How do you grip a surface where greasy side chains, charged groups and the backbone of beta strands all sit side by side? That is the problem posed by this site on a WD40-repeat protein from rosid plants. A binder has to cover the hydrophobic parts without leaving buried polar groups short of partners. Ours is a nanobody, changed round by round, with the best design so far serving as the baseline. Every structure and shift in binding here is a computer prediction, not a laboratory observation.

The target sequence: MRRGRDVLTQKDGRDPSHSGLKWSTKGKVENLAWDPHSEHSFVASLKDGTVKSFDIRAADLSPSFTFHANDGEVSSISYNIHAPNLLAMGSADESVKLWDLSNNQPSWIARHLPNAGIVFSVSFSADCPFLLDVGGSEGKLKVWDTLSDTGVSRRYGSNRP

The starting nanobody: QVQLVESGGGLVRTGGSLRLSCAASGSISSSDIFKWYRQAPGLQREWIATIANGGRAAYASSVEGRFTGSRENEETVYLYLNNLEPEDTAVYYCEVWLLRTGETYWGQGTQVTVSS

The two are predicted to dock like this:
């Protein structure tokens, strides 16, 4: 997708006499999460572990930023509803990672092994915003207090409810 | 495969209103993203609206406040055109981005003509 171009220079495969033509340019999205602090923004994870941020106000819907979040597929993503720009993600490698997406400059905060097996789902708790619920192949819900990580507590410790 | 069919265009007087529809055939998810474009004679195609799930929408400044998009269901979106002006005369196109495949599809368009 061209960035910064006003003019549609691609004479695309779209047939003007007929229904839309397929063209694949954005990659397959495995997971999507809408930013609870920005109604127009979402992040999408791709099969290769890439994460892209999108803002639907962009005319061409090109990514606002892109980063390599994980060496393999990200199985689940969750935004923190209390702390802006805090994103959790689960992985088939049995880990959970936290990223700070501030200023469209993602920075890695933490990696945690919750002993849940292959991680299927992560979700920040509604009642205790820095507790992360982790569901994995071992079948029992695990809970990680993300403020126990020094990188997290240094960044967000004053936001503890 | 997805096909998109736009409908609801026609001839309307200045100040009038129309409702455009975009109906998709094929596998569409509620998370897939629809967009509306228009192309006036002799001009390039112009983005005018994006419609996502959960009531999320965004509009180009040229139509904000006059046009409203909505999602009826997974396969159907509407664009309500209000306070139409002759400058709104164009072919209106719908596009869908299928997140799970990375593919986009376009419809063939529907003509809107606004007479003075």
């Amino acid at each position: 997708m061209r960035r910064g171009r006003d003019v549609l220079t691609q004479k695309d495969g779209r047939d003007p006499s007929h229904s839309g033509l397929k063209w694949s340019t954005k990659g397959k999205v495995e997971n999507l999460a809408w930013d609870p602090h920005s109604e127009h923004s979402f992040v999408a994870s791709l099969k290769d572990g890439t994460v892209k941020s999108f803002d639907i106000r962009a005319a061409d819907l090109s990514p606002s930023f892109t980063f390599h979040a994980n060496d393999g597929e990200v199985s689940s993503i969750s935004y923190n509803i209390h702390a802006p720009n805090l994103l959790a993600m689960g992985s088939a490698d049995e880990s959970v990672k936290l990223w700070d997406l501030s200023n469209n400059q993602p920075s890695w905060i933490a990696r945690h092994l919750p002993n849940a097996g292959i991680v299927f789902s992560v979700s920040f708790s509604a009642d205790c915003p820095f507790l992360l619920d982790v569901g994995g192949s071992e079948g029992k819900l695990k809970v990680w207090d993300t403020l126990s990580d020094t990188g997290v507590s240094r960044r967000y410790g004053s936001n503890r409810p | 495969q997805v096909q998109l069919v736009e409908s609801g265009g026609g001839l309307v007087r200045t100040g009038g209103s129309l409702r455009l529809s975009c109906a998709a055939s094929g596998s569409i998810s509620s998370s897939d993203i629809f967009k509306w474009y228009r192309q006036a004679p002799g001009l390039q195609r112009e983005w005018i609206a994006t419609i996502a799930n959960g009531g999320r929408a965004a509009y180009a400044s040229s139509v904000e406040g006059r046009f409203t998009g909505s999602r009826e269901n997974e396969e159907t979106v509407y664009l309500y055109l209000n306070n139409l002006e002759p400058e709104d005369t164009a072919v209106y196109y719908c596009e869908v981005w299928l997140l799970r495949t990375g593919e986009t599809y376009w419809g063939q368009g529907t003509q809107v003509t606004v007479s003075s």

Residues are numbered sequentially along each chain, not by an antibody scheme. In the starting model, the binder's CDR2 loop lies against target W34 and I56, while CDR3 pairs its backbone with target W23 and V29 and sets its own W97 against target K26, F42, F54 and L61.

Say we engineer A58R+E103Q into the binder. A58, in CDR2, rests against target I56 and R57, and E103, in CDR3, forms a salt bridge with target K22. Gain, loss, or no real change in binding? A large predicted loss, with no reliable pose. Arginine may be too bulky for alanine's spot, and glutamine gives up the charge pairing, but either could be responsible.

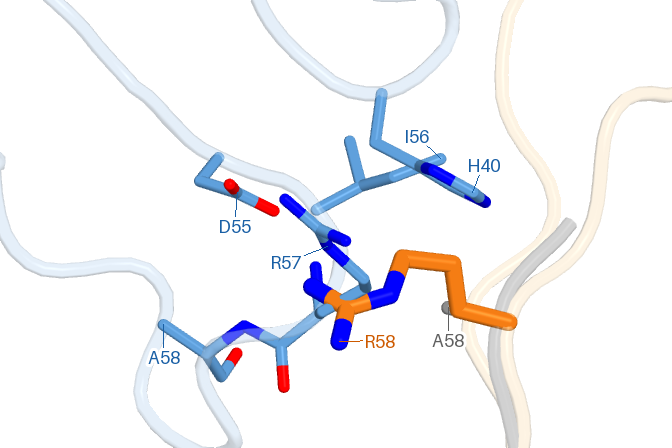
A58R overlaid on the baseline pose near target H40, I56 and R57, with the old side chain gray, the new one orange and target residues blue. Here and below, any dashes link polar atoms that lie close in one sampled model; some don't hold up in repeat predictions, and the text doesn't count them.

Binder R56, in CDR2, lies against target W34, while E95, in CDR3, pairs with target R14. Is R56F+E95Y expected to enhance or reduce affinity? It is expected to reduce it sharply, and the nanobody finds no settled position. Trading two charges for aromatic rings may cost polar interactions or crowd the interface.

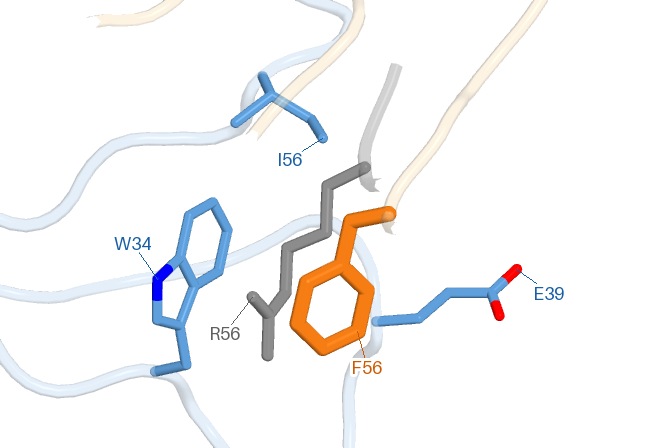
R56F beside target W34, E39 and I56.

In CDR3, T101 grazes target S24 and K28, and Y105 leans on target K22. Is the T101D+Y105G variant a weaker or stronger partner? Stronger, the model suggests, and it becomes the baseline. D101 only brushes K28, and G105 hardly reaches K22. New contacts appear elsewhere: binder K35 meets target L61, binder R100 hydrogen-bonds to the backbone of target E30, and the backbone of binder G102 bonds to target S24. The loop may be settling differently, though neither change can take sole credit.

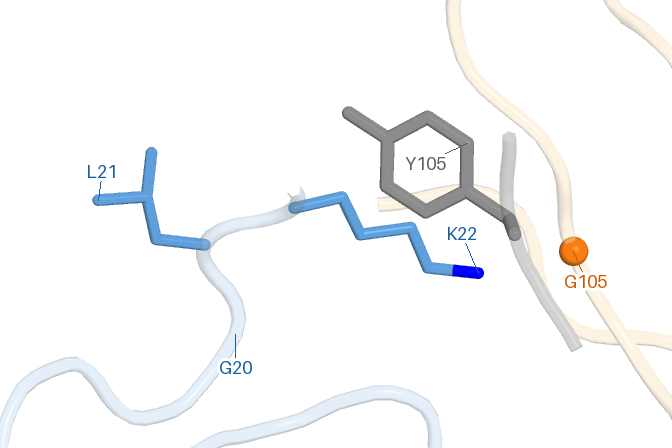
Y105G beside target G20, L21 and K22.

Does R100D, which replaces the CDR3 arginine now bonded to target E30, weaken or strengthen binding? It weakens predicted binding. The pose shifts, and the aspartate merely skims target K28 and V29. A short, acidic side chain probably cannot reproduce arginine's hydrogen bond, and E30 may repel it.

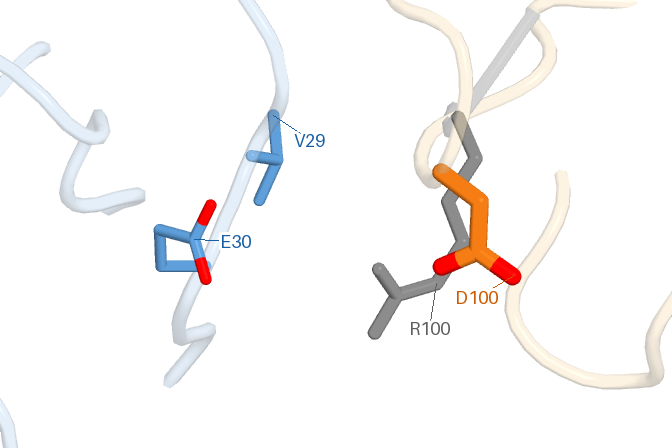
R100D with target V29 and E30.

Next door, binder L99 nestles against target V29, and their backbones share a hydrogen bond. Does L99V outperform the baseline? No, it is predicted to underperform. Valine touches target V29 and L32, but the pose moves, the backbone bond passes to binder R100, and binder G102 loses its bond to target S24. The shorter, beta-branched side chain seems to alter how the loop lines up.

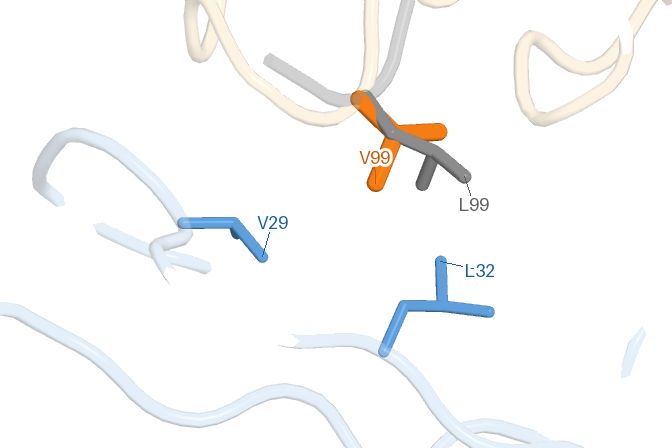
L99V with target V29 and L32.

Is L99Y, at that same contact with target V29, harmful or helpful? Very harmful in the prediction, which yields no dependable pose. Tyrosine's ring may be too large. Taken with valine, this suggests that leucine's shape matters beyond its greasiness.

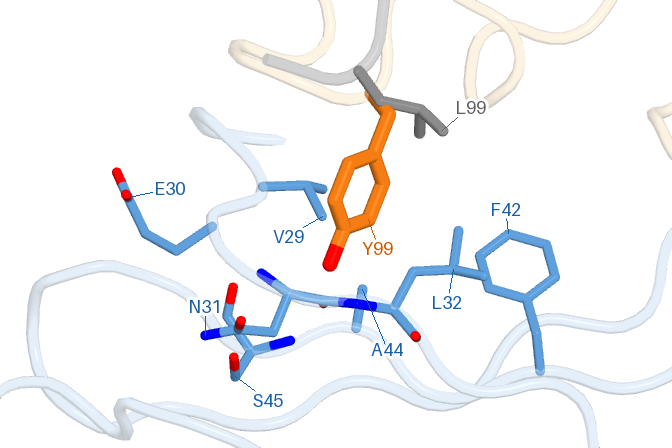
L99Y overlaid on the baseline pose among target V29, L32 and F42.

Suppose we make R56H+E95K. Binder R56 still lies on target W34, while E95 has no steady target contact in this baseline. Gain, loss, or neither? A predicted loss. Histidine keeps the W34 contact and bonds to the backbone of target E39, but within a different pose, and K95 finds no lasting partner. The charge reversal might play a part, though the contacts do not explain the decline.

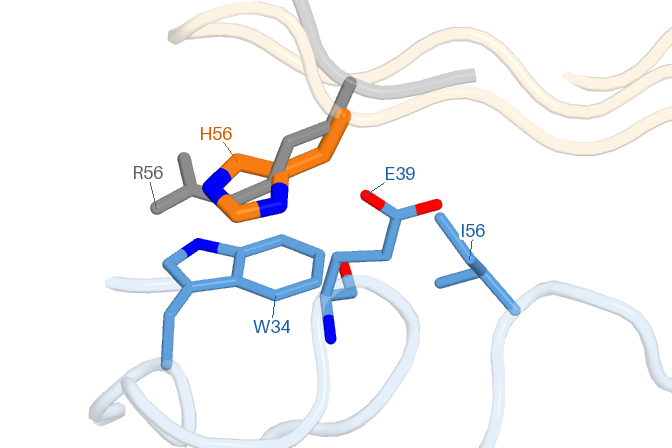
R56H near target W34, E39 and I56, with the old binder overlaid on the new pose.

I33, in CDR1, sits against target F42. Should we expect I33G to raise or lower affinity? To lower it greatly, according to the model, which can no longer place the binder with confidence. Glycine probably leaves a gap over the aromatic ring and may loosen the loop too.

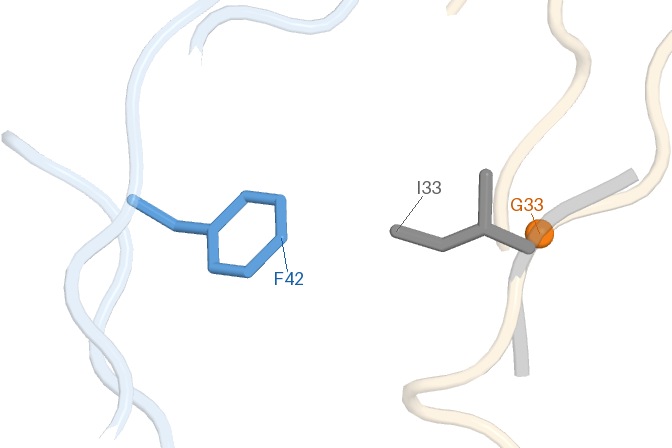
I33G overlaid on the baseline pose beside target F42.

T50, in CDR2, both touches target I56 and hydrogen-bonds to its backbone. Does T50L make a weaker or stronger partner? A far weaker one, by prediction, with no clear pose. Leucine lacks the hydroxyl and takes more room, so it plausibly spoils both the bond and the fit.

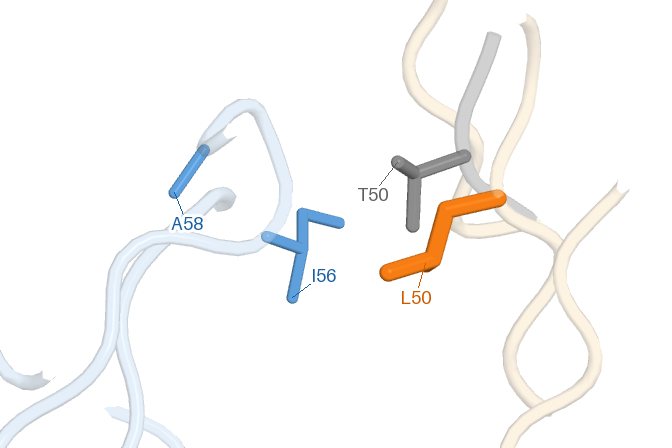
T50L with the target's I56 and A58.

Back in CDR3, T104 now lightly contacts target K22 and L61, and G105 just grazes K22. Does T104S+G105Y weaken or strengthen binding? Computed binding weakens greatly, and no trustworthy pose emerges. Threonine's methyl group may help hold the strand in shape, but such faint contacts offer little explanation.

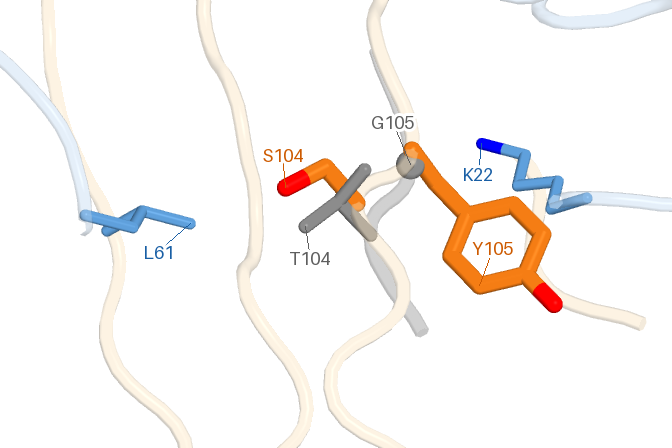
T104S+G105Y overlaid on the baseline pose near target K22 and L61.

Does D101V+G105Y, replacing two CDR3 residues that only brush target K28 and K22 respectively, outperform the baseline? Yes, it is predicted to, and both changes carry forward. Y105 lies against target G20 and K22, V101 still hardly touches K28, and binder G102 gives up its bond to target S24.

With tyrosine restored, this design differs from the start only by T101V, so valine appears preferable to threonine, although its contacts do not show why. Tyrosine itself is evidently tolerated, which points suspicion in the previous round toward T104S, or toward combining Y105 with D101.

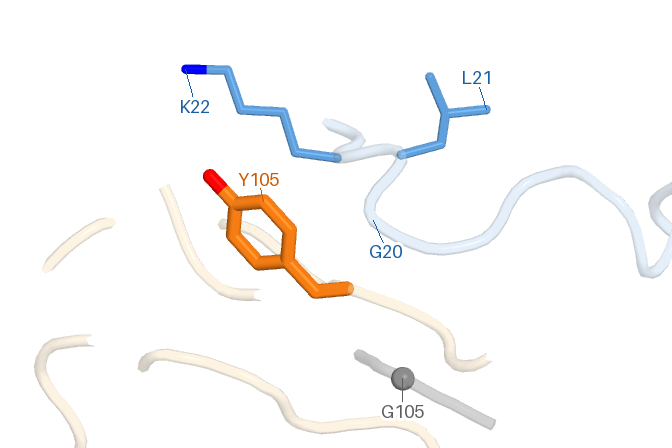
G105Y with target G20, L21 and K22.

Binder R56 now touches target W34 and bonds to the backbone of target E39, while binder A58 remains against target I56 and R57. Is R56V+A58W harmful or helpful? Severely harmful, the model indicates, and the pose is unresolved. Valine cannot make arginine's side-chain hydrogen bond, and tryptophan probably overfills alanine's space.

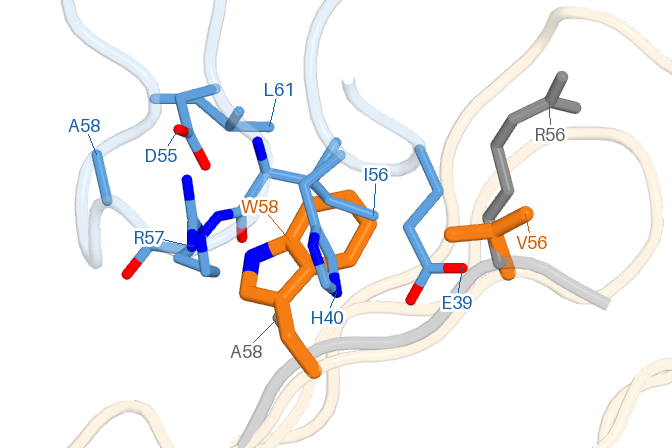
R56V+A58W overlaid on the baseline pose near target E39, H40, I56 and R57.

N53, in CDR2, starts out hydrogen-bonded to target W34 but only skims it in the current baseline. Is N53E expected to enhance or reduce affinity? It is expected to enhance it, and the change is kept. Glutamate lies against W34 and hydrogen-bonds to it, while binder framework residue W106 gains contact with target L21. The longer side chain likely brings an acceptor within reach of the indole NH while its carbons cover the ring.

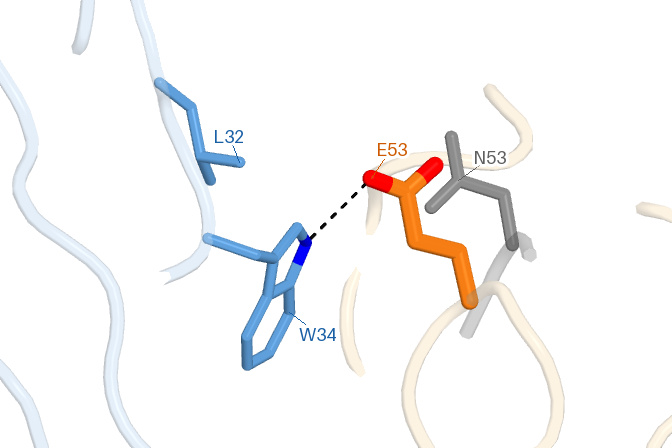
N53E with target L32 and W34.

Say we introduce A58L+Y105L, where the binder's alanine meets target I56 and R57 and its tyrosine meets target G20 and K22. Gain, loss, or no real change? A large computed loss. The binder adopts a different pose, with L58 against target H40 and I56 and L105 lacking any steady contact. Added bulk at 58 may displace the binder, and losing the ring at 105 may compound that.

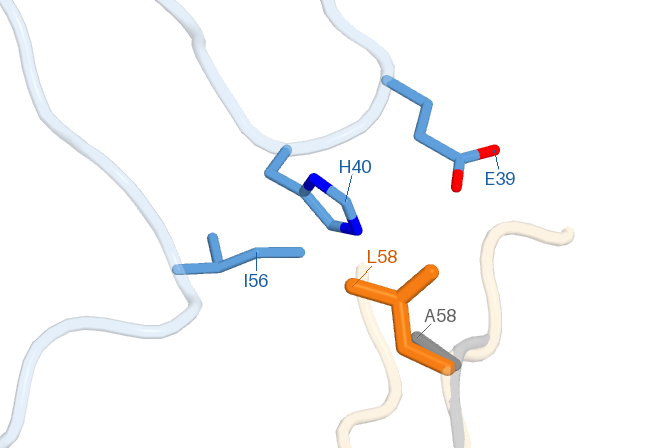
A58L near target E39, H40 and I56, with the old binder overlaid on the new pose.

Binder L99 still holds target V29 through side chain and backbone, while R100 now only grazes target K28, V29 and E30. Would L99Y+R100E enhance or reduce affinity? A steep reduction is expected, with no convincing pose. L99Y does similar damage alone in an earlier baseline, so it may suffice here, and the share due to R100E is unknown.

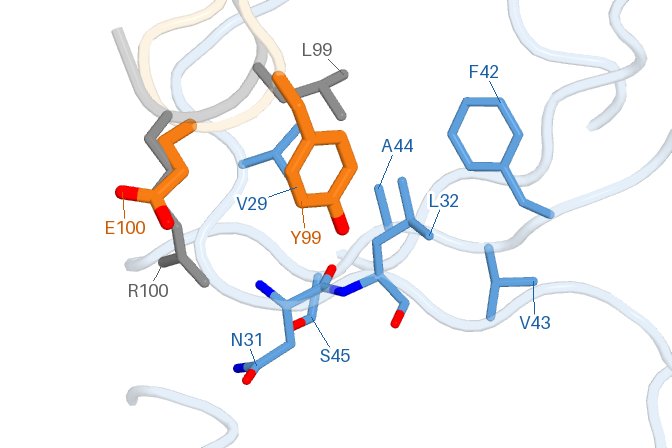
L99Y+R100E overlaid on the baseline pose among target V29, L32 and F42.

The best design overall is the starting nanobody with N53E+T101V. It is predicted to bind far better than the start, with a confidently modelled interface.

Its sequence: QVQLVESGGGLVRTGGSLRLSCAASGSISSSDIFKWYRQAPGLQREWIATIAEGGRAAYASSVEGRFTGSRENEETVYLYLNNLEPEDTAVYYCEVWLLRVGETYWGQGTQVTVSS

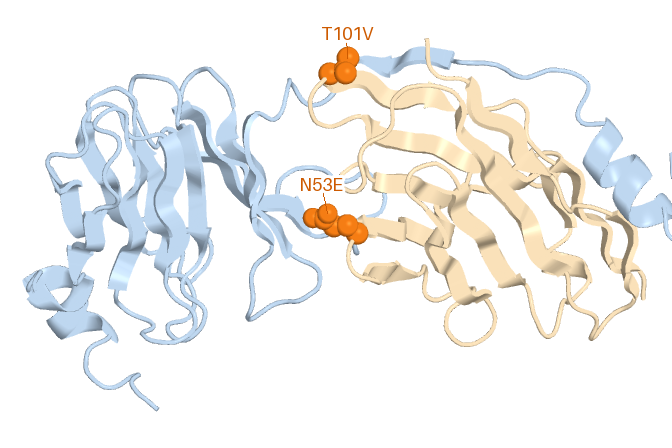
The whole final complex, with the target pale blue, the binder pale orange and the side chains that differ from the start as orange spheres.

So what does this target want? The predictions favor well-fitted hydrophobic side chains: binder I33 on target F42, and binder L99 on target V29, where the backbones also pair. Binder W97 covers the patch around target F42 and F54, though no round tests it. Polar side chains are favored where they can both pack and hydrogen-bond, as binder E53 does with target W34 and binder T50 with target I56. Valine is preferred to threonine at 101, and arginine to aspartate at 100.

On the less certain evidence of paired changes, the predictions also favor keeping the binder's small A58, its R56 against target W34, its T104 along the target strand, and its E103 and Y105 around target K22. They argue against adding bulk at 50 or 58, stripping the side chain from 33, or making 99 either shorter or aromatic.